Editing a nanobody against a thioredoxin family protein, two residues at a time

The target is a thioredoxin family protein from Actinomycetes, possibly one domain of a longer chain. The binder is a nanobody of 118 residues. Both are numbered sequentially along the chains shown here, so the nanobody's numbers do not follow an antibody scheme.

Target: MTATVQFDVFTSAFCGACTRTRAVLARAAEYIPGSTVVEHPIETEPDLAESLGIASTPTVIVRDSTGAEALRLTGVPNVHHVLAAGVRVLEQAPPHVPSP

Starting nanobody: QVQLVQSGGGLVQAGGSLRLSCAASVRLDSIVNMGWYRQAPGKQRELVADIFGPDFIYYADSGKGRFTISRDNAKNTVYLQMNRLKPEDTAVYYCHALYRGRGYQSAWGQGTQVTVSS

In silico complex, binder last:
Amino acid sequence: MTATVQFDVFTSAFCGACTRTRAVLARAAEYIPGSTVVEHPIETEPDLAESLGIASTPTVIVRDSTGAEALRLTGVPNVHHVLAAGVRVLEQAPPHVPSP
Amino acid sequence: QVQLVQSGGGLVQAGGSLRLSCAASVRLDSIVNMGWYRQAPGKQRELVADIFGPDFIYYADSGKGRFTISRDNAKNTVYLQMNRLKPEDTAVYYCHALYRGRGYQSAWGQGTQVTVSS
């Protein structure tokens, strides 16, 4: 089985920050093979947004290959923040110190 | 498993330059990213520079404008060129890679000491 990362972006209508976040996620996904981006408009998925405690848009939930939430990014992330989040999820390991 | 072998550290006077090398045991196109981190005594490890694929590069503020990350696909090697070195750049430098094999795995180089004297 191949590890994956999914970026669930919660959005709202008429949201310029959401538009920028879509662009950031699309750019970042180019650099992480096997990554996916799934958009969840809160207007059409209000129960999901409520159950996950989505308090603002955009919010990006980063999920591992089991579907579990590994971390979340609120507001408009930059491309490197998304890339670093994806790498952390794909490593499937706790934070570690470098070996001497 | 990917092996990362570092070279190029050492002692240099302030204002000098060093180039760090990190050679991977696999082709660089199997690697999602490679990055350089550093850790000074008593401090947390911090990212210095990061390269994703062939052309996305990030520099932390500590080395921006003085450090350049690059890759040589023929040699499976990533470099960190460090110019105008300052005593505060003294640290053990580590390279890190996330690679894609059967699954995603990370690897760390062995570390190399950089010491910048005044």

The site is mostly a greasy helical surface on the target, built from Y31, V79, L83, A84, V87 and L90, with two polar landmarks, H80 and E91. Beside it lies a loop edge that includes T2, A3, I32, P33, G34 and S35. The nanobody's CDR2 covers the Y31, H80 and L83 side, using D50, F52, D55, F56 and Y58. Its CDR3 reaches V87, L90, E91 and P33 through H96, L98, R100, Y104 and S106. CDR1 sits at the margin.

Every structure and every outcome below is computed, coming from a structure prediction model's own scoring of the interface, and none has been tested at the bench. Each mutant carries two edits to the current lead, which at first is the starting nanobody.

The first mutant combines N to T at position 33 in CDR1 with L to F at position 98 in CDR3. N33 only grazes the target's V87, while L98 sits against V87, L90 and E91. The pair is predicted to be deleterious, so the starting design stays in place. F98 reaches the same three residues and T33 still grazes V87, but the pose shifts and binder H96 loses its hydrogen bond to E91. The contacts alone don't settle why this mutant scores worse.

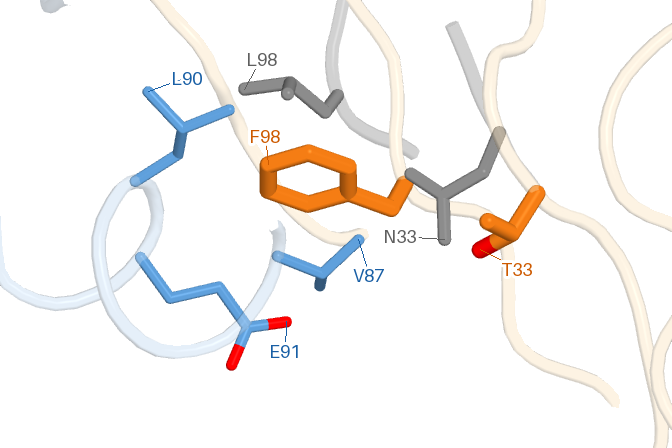
The edits L to F at position 98 and N to T at position 33, near target V87, L90 and E91, with old side chains gray, new ones orange and target residues blue. Here and below, any dashes link polar atoms that lie close in one sampled model; the discussion ignores those that don't recur across predictions.

The second mutant edits neighbours in CDR2: D to V at position 55 and F to L at position 56. D55 hydrogen-bonds to the target's Y31, and F56 rests on Y31, V79, H80 and L83. Predicted affinity falls sharply, and the lead is unchanged. The model no longer places the binder reliably, so there are no new contacts to read. Valine cannot replace aspartate's hydrogen bond, which may be part of the problem, though the two edits can't be separated here.

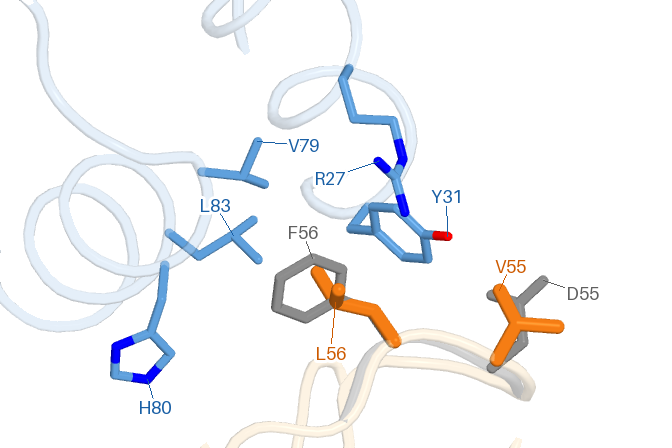
The edits F to L at position 56 and D to V at position 55, laid onto the earlier design's pose, near target Y31, V79, H80 and L83.

Next come D to L at position 55 and L to D at position 98. One removes the acid that bonds to the target's Y31; the other puts an acid where leucine meets V87, L90 and E91. This mutant is predicted to be strongly destabilizing, and it is dropped. Again the model finds no dependable placement. An acid at 98 would face greasy V87 and L90 and the like-charged E91, a plausible reason for trouble, but the loss of D55 may contribute too.

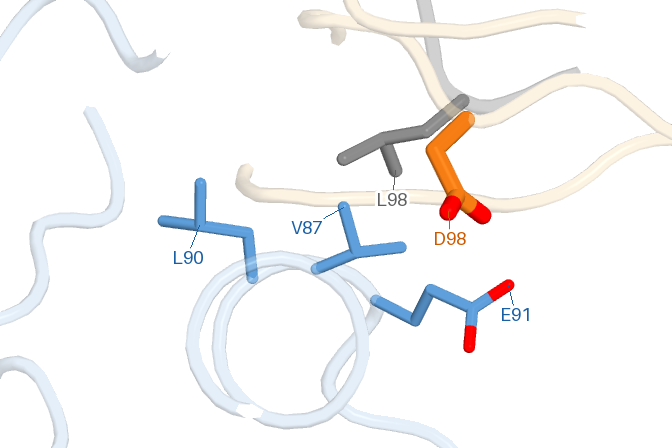
The edit L to D at position 98, laid onto the earlier design's pose, near target V87, L90 and E91.

The following mutant joins V to S at position 32 in CDR1 with R to F at position 100 in CDR3. V32 lightly brushes the target's Y31, P33 and V87, and R100 lies against P33. Together the edits are predicted to be severely harmful, and the lead stands. With no trustworthy pose, the contacts can't say which edit matters more. Serine is more polar than valine and phenylalanine lacks arginine's charge, so either change could plausibly hurt.

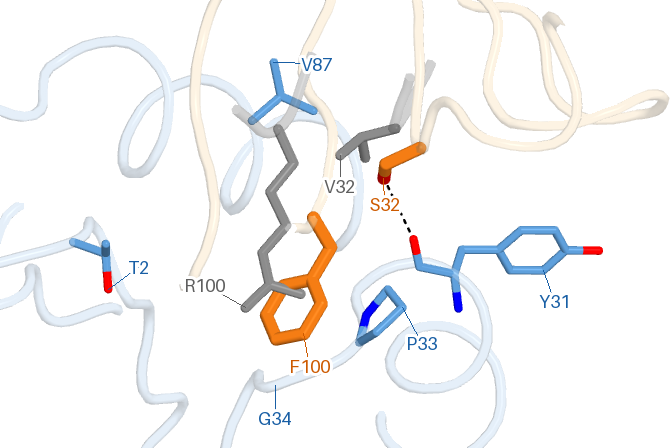
The edits R to F at position 100 and V to S at position 32, near target T2, Y31, P33, G34 and V87.

Position 32 is edited again, now V to I, alongside L to F at position 98. The starting residues are the same as before: V32 at the edge of Y31, P33 and V87, and L98 against V87, L90 and E91. This mutant is a better predicted binder and becomes the current lead, carrying both edits forward. I32 now rests firmly on the target's P33, and F98 keeps all three of its partners. R100 moves from P33 to T2, and H96 again loses its bond to E91. The bulkier isoleucine probably helps by filling space beside P33, although the gain belongs to the pair.

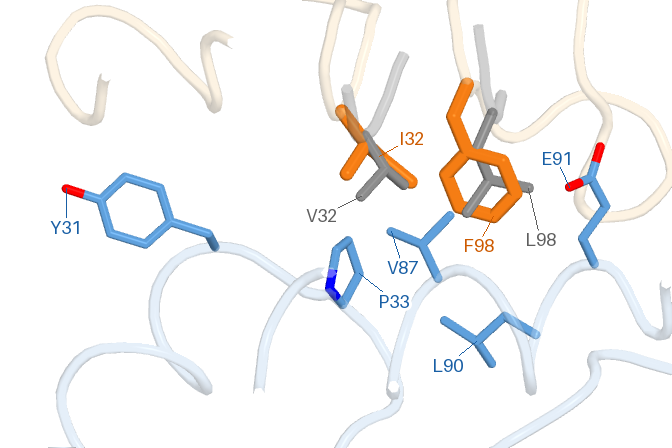
The edits L to F at position 98 and V to I at position 32, near target Y31, P33, V87, L90 and E91.

Two CDR1 edits come next: I to V at position 32, which restores the starting residue, and N to G at position 33. In the current lead, I32 leans on the target's P33 and N33 touches V87 only lightly. The mutant is a poorer predicted binder, and the lead keeps I32 and N33. V32 slips back to marginal contact with Y31 and P33, while G33 has no lasting contact. Valine's smaller side chain likely gives up some of the packing against P33, but the glycine may also contribute.

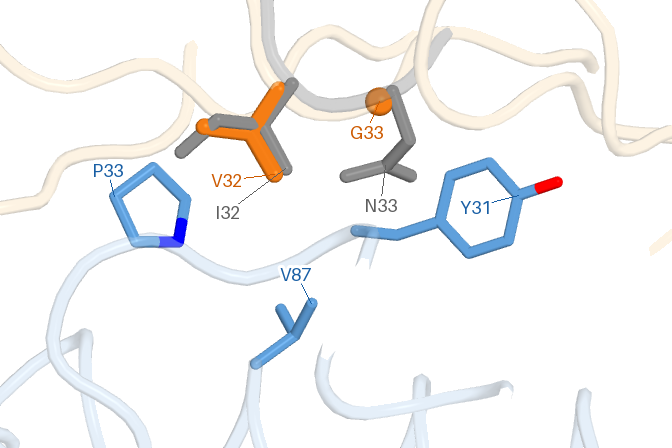
The edits I to V at position 32 and N to G at position 33, near target Y31, P33 and V87.

Attention returns to CDR2 with F to I at position 56 and Y to L at position 58. F56 spans the target's Y31, V79, H80 and L83, and Y58 sits on H80. The pair is predicted to be neutral, so it is not adopted. I56 keeps its four partners and adds R27, and L58 still covers H80. Elsewhere D55 forms a salt bridge with R27 and F52 gains H80, but F52 loses Y31 and R100 loses T2. These gains and losses may roughly cancel.

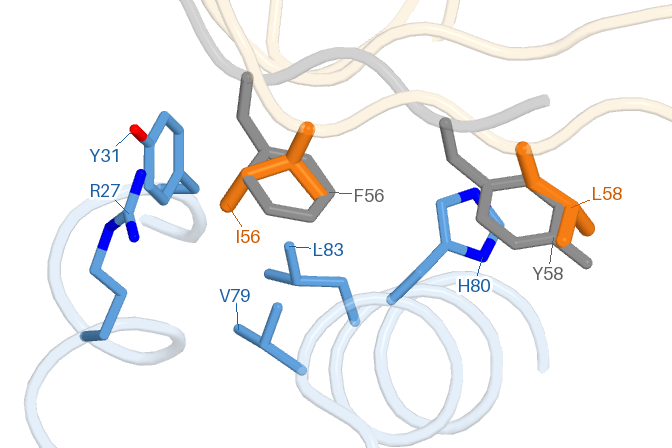
The edits F to I at position 56 and Y to L at position 58, near target R27, Y31, V79, H80 and L83.

The next mutant places charge in both CDR2 and CDR3: F to E at position 52 and S to R at position 106. F52 nestles against the target's Y31, L83 and V87, while S106 hydrogen-bonds to E91 in the current lead. The change is predicted to destabilize the complex badly, and the lead remains. No reliable pose emerges. A charged glutamate is a poor match for the greasy surface under F52, which is a likely factor, though the arginine's share is unknown.

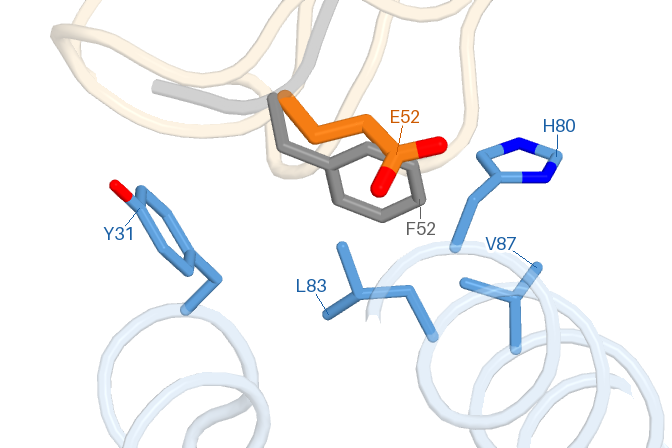
The edit F to E at position 52, laid onto the earlier design's pose, near target Y31, H80, L83 and V87.

Positions 56 and 58 are then edited together once more, this time F to L and Y to H. The residues being replaced are those described before: F56 across Y31, V79, H80 and L83, and Y58 on H80. This combination is predicted to be beneficial, and L56 and H58 both enter the current lead. L56 touches only Y31 and V79, yet H58 stays on H80 and F52 now reaches H80 as well. H96 regains its hydrogen bond to E91, and R100's side chain bonds to the backbone of P33, giving up T2. The additional polar contacts may outweigh the smaller footprint at 56.

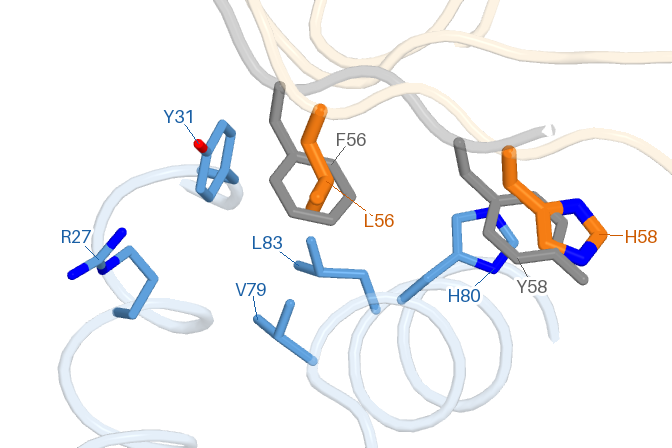
The edits F to L at position 56 and Y to H at position 58, near target R27, Y31, V79, H80 and L83.

Now D to L at position 55 is paired with F to M at position 98. D55 holds its hydrogen bond to the target's Y31, and F98 covers V87, L90 and E91. Predicted affinity drops a long way, and neither edit is kept. The binder has no settled position in the model. Leucine lacks the acid's hydrogen-bonding ability, and methionine is greasy but not aromatic; either loss could matter.

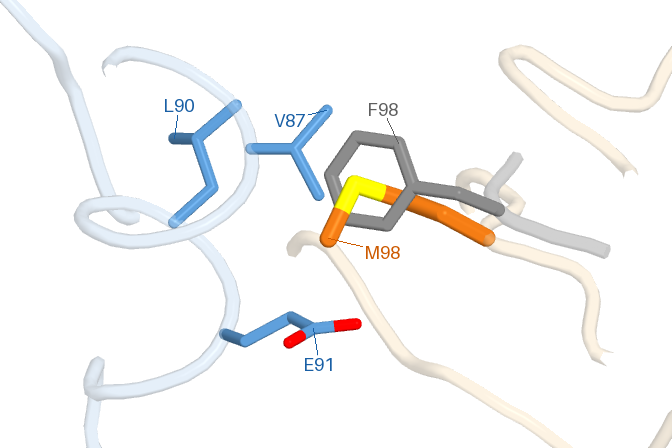
The edit F to M at position 98, near target V87, L90 and E91.

Another CDR2 pair follows: F to L at position 52 and L to V at position 56. F52 touches the target's Y31, H80, L83 and V87, and L56 touches Y31 and V79. The mutant is a far poorer predicted binder, leaving the lead as it was. The model can't commit to a pose. Both replacements are still greasy but smaller, so lost bulk is a reasonable suspect, along with the lost aromatic ring at 52.

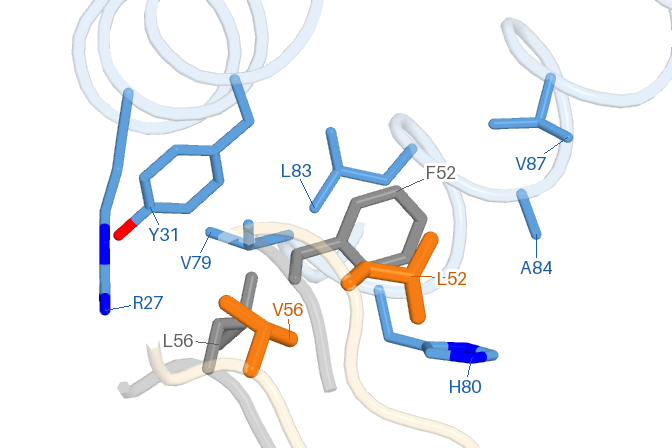
The edits F to L at position 52 and L to V at position 56, near target R27, Y31, V79, H80, L83, A84 and V87.

In CDR3, R to H at position 100 is combined with Y to I at position 104. Side chains from both R100 and Y104 hydrogen-bond to the backbone of the target's P33, and Y104 also lies against A3, I32 and L90. The result is predicted to be highly deleterious, and the lead is retained. H100 finds no stable partner, and I104 keeps only L90. The pose shifts, binder I32 leaves P33, and H96 loses E91. Isoleucine cannot make tyrosine's side-chain hydrogen bond, which probably weakens the hold on the loop.

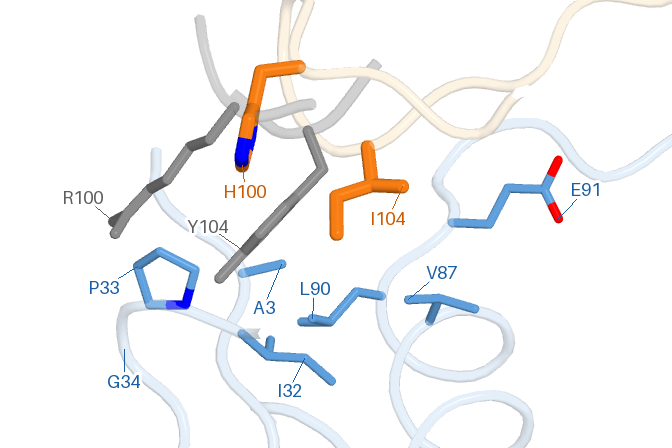
The edits Y to I at position 104 and R to H at position 100, near target A3, I32, P33, G34, V87, L90 and E91.

The next edits are small in size: D to N at position 50 and G to S at position 53. D50 both hydrogen-bonds to and rests against the target's H80, and G53 just skims Y31. Even so, the pair is predicted to be very harmful, and D50 and G53 stay. The predicted placement is too uncertain to interpret. Asparagine is close to aspartate in size but lacks its negative charge, which may be what suits H80; the added serine side chain can't be ruled out.

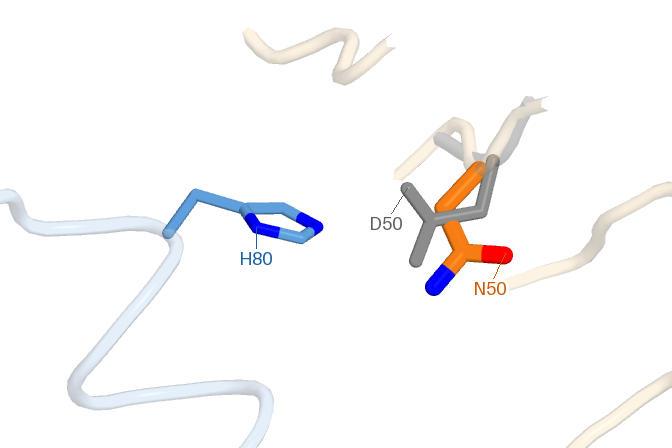
The edit D to N at position 50, laid onto the earlier design's pose, near target H80.

Position 52 is edited again, F to S, together with S to G at position 106. F52 meets Y31, H80, L83 and V87 on the target, and S106 hydrogen-bonds to E91. The complex is predicted to be heavily destabilized, so the lead carries on unchanged. No firm pose is left to inspect. Serine is small and polar where phenylalanine was large and greasy, and glycine has no hydroxyl to offer E91, so both edits plausibly cost something.

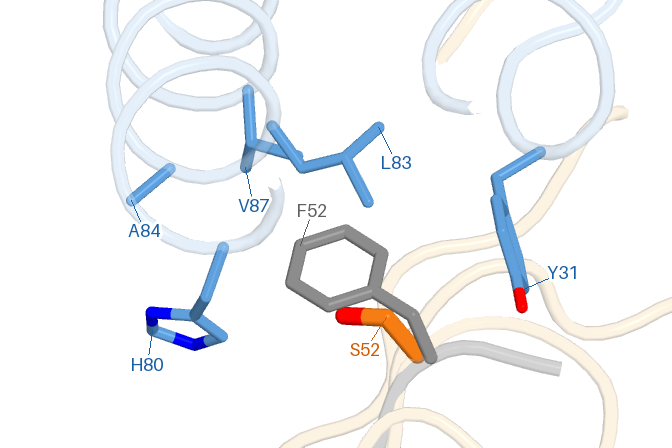
The edit F to S at position 52, laid onto the earlier design's pose, near target Y31, H80, L83, A84 and V87.

A larger aromatic is tried at the same place, F to W at position 52, with H to Y at position 58 restoring the starting tyrosine. F52 has the four partners just named, and H58 sits on the target's H80. The mutant is a poorer predicted binder, and the lead holds. W52 and Y58 keep all their predecessors' partners, and D55 gains a salt bridge with R27. But D50 no longer rests on H80, H96 loses its bond to E91, and F98 loses L90. Tryptophan's extra bulk may disturb the surroundings, though the tyrosine could share the blame.

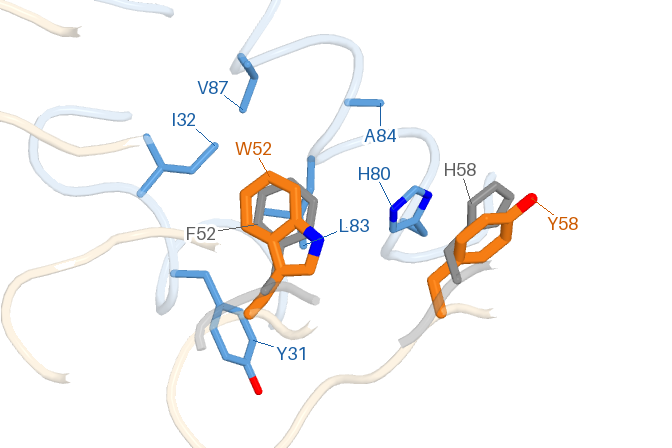
The edits F to W at position 52 and H to Y at position 58, near target Y31, I32, H80, L83, A84 and V87.

The following mutant keeps an acid at position 55, D to E, and changes H to Y at position 96. D55 hydrogen-bonds to the target's Y31, and H96 does the same with E91. Together these are predicted to be harmful, and the lead is not replaced. Y96 preserves the bond to E91, but E55 has no steady contact. Glutamate has the same charge as aspartate on a longer side chain, so length probably matters at 55.

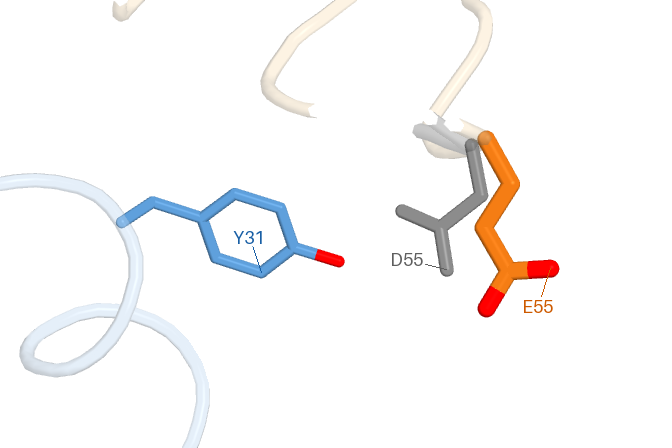
The edit D to E at position 55, near target Y31.

D to I at position 55 is then joined to Y to Q at position 104. D55 is bonded to the target's Y31; Y104 lies against A3, I32 and L90 and bonds to the backbone of P33. Predicted affinity falls steeply, and both original residues remain in the lead. I55 only skirts Y31, Q104 has no lasting contact, and L56 loses V79. New side-chain hydrogen bonds from R100 to the backbone of A3 and from Q105 to the backbone of L90 don't make up the difference. Glutamine is polar but lacks tyrosine's aromatic ring, which may explain part of the loss.

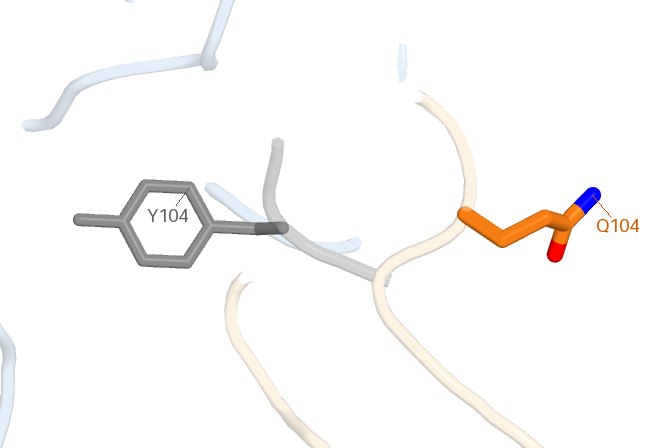
The edit Y to Q at position 104, with the old binder laid onto the new pose and no target residue close enough to be drawn.

The next mutant returns two positions to their starting residues: H to Y at position 58 and F to L at position 98. H58 rests on the target's H80, and F98 on V87, L90 and E91. The double reversal is predicted to be strongly deleterious, and H58 and F98 stay. Y58 remains on H80, but L98 holds only L90. N33 picks up V87, while L56 loses V79 and both H96 and S106 lose their bonds to E91. Leucine's smaller, non-aromatic side chain probably covers this patch less well in the current setting.

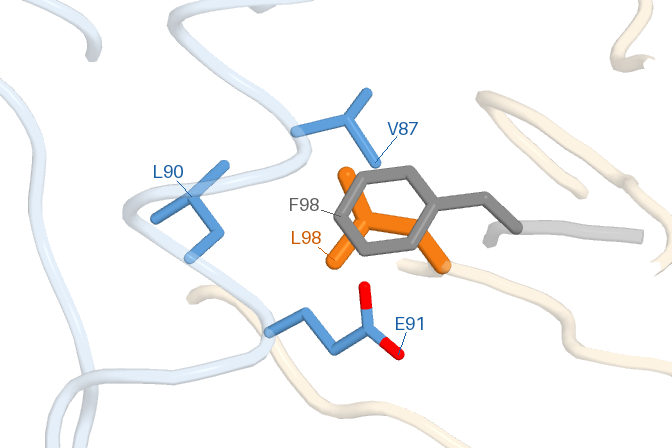
The edit F to L at position 98, near target V87, L90 and E91.

That was the last trial, so the overall best is the lead set by F to L at position 56 and Y to H at position 58, built on V to I at position 32 and L to F at position 98. It is predicted to be far better than the starting nanobody, with a confidently modelled interface.

Final nanobody: QVQLVQSGGGLVQAGGSLRLSCAASVRLDSIINMGWYRQAPGKQRELVADIFGPDLIHYADSGKGRFTISRDNAKNTVYLQMNRLKPEDTAVYYCHAFYRGRGYQSAWGQGTQVTVSS

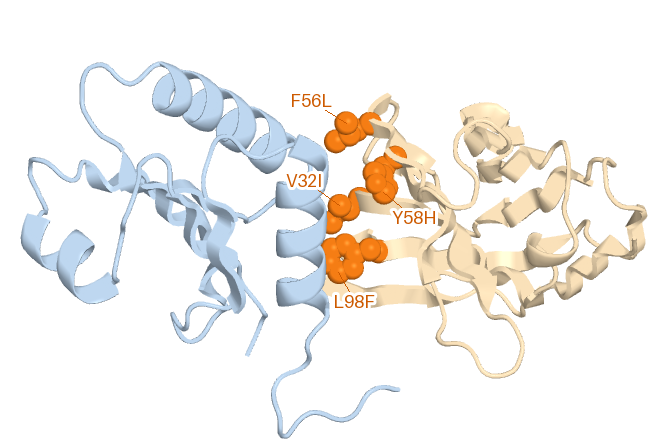
The whole final complex, with the target pale blue, the binder pale orange, and the side chains that differ from the start shown as orange spheres.

What does this target want from a binder? The predictions favor a greasy centre with well-placed polar contacts around it. At position 52, phenylalanine is favored over the larger W, the smaller L and S, and the charged E, always with a second edit present. At 98, phenylalanine appears in the best design, and M, L and D all fare badly in their pairs; yet F98 also appears in a losing pair, so it is not enough alone. Isoleucine at 32 suits P33.

Around that centre, the predictions favor keeping aspartate at 55 to bond with Y31, since V, L, I and even E all accompany losses. Aspartate at 50 looks valuable opposite H80, on the evidence of one pair. Tyrosine at 104 offers both an aromatic ring and a side-chain bond to the P33 backbone, and neither I nor Q replaces it. Arginine at 100 appears worth keeping beside that loop, and H96 and S106 can both bond to E91. Positions 56 and 58 are more tolerant: L with H is the favored pair, while I with L is neutral.

The things to avoid are charge against the greasy helix, an acid near E91, and shrinking several contact residues at once. Because every mutant carried two edits, these lessons about single positions remain inferences, best checked one edit at a time.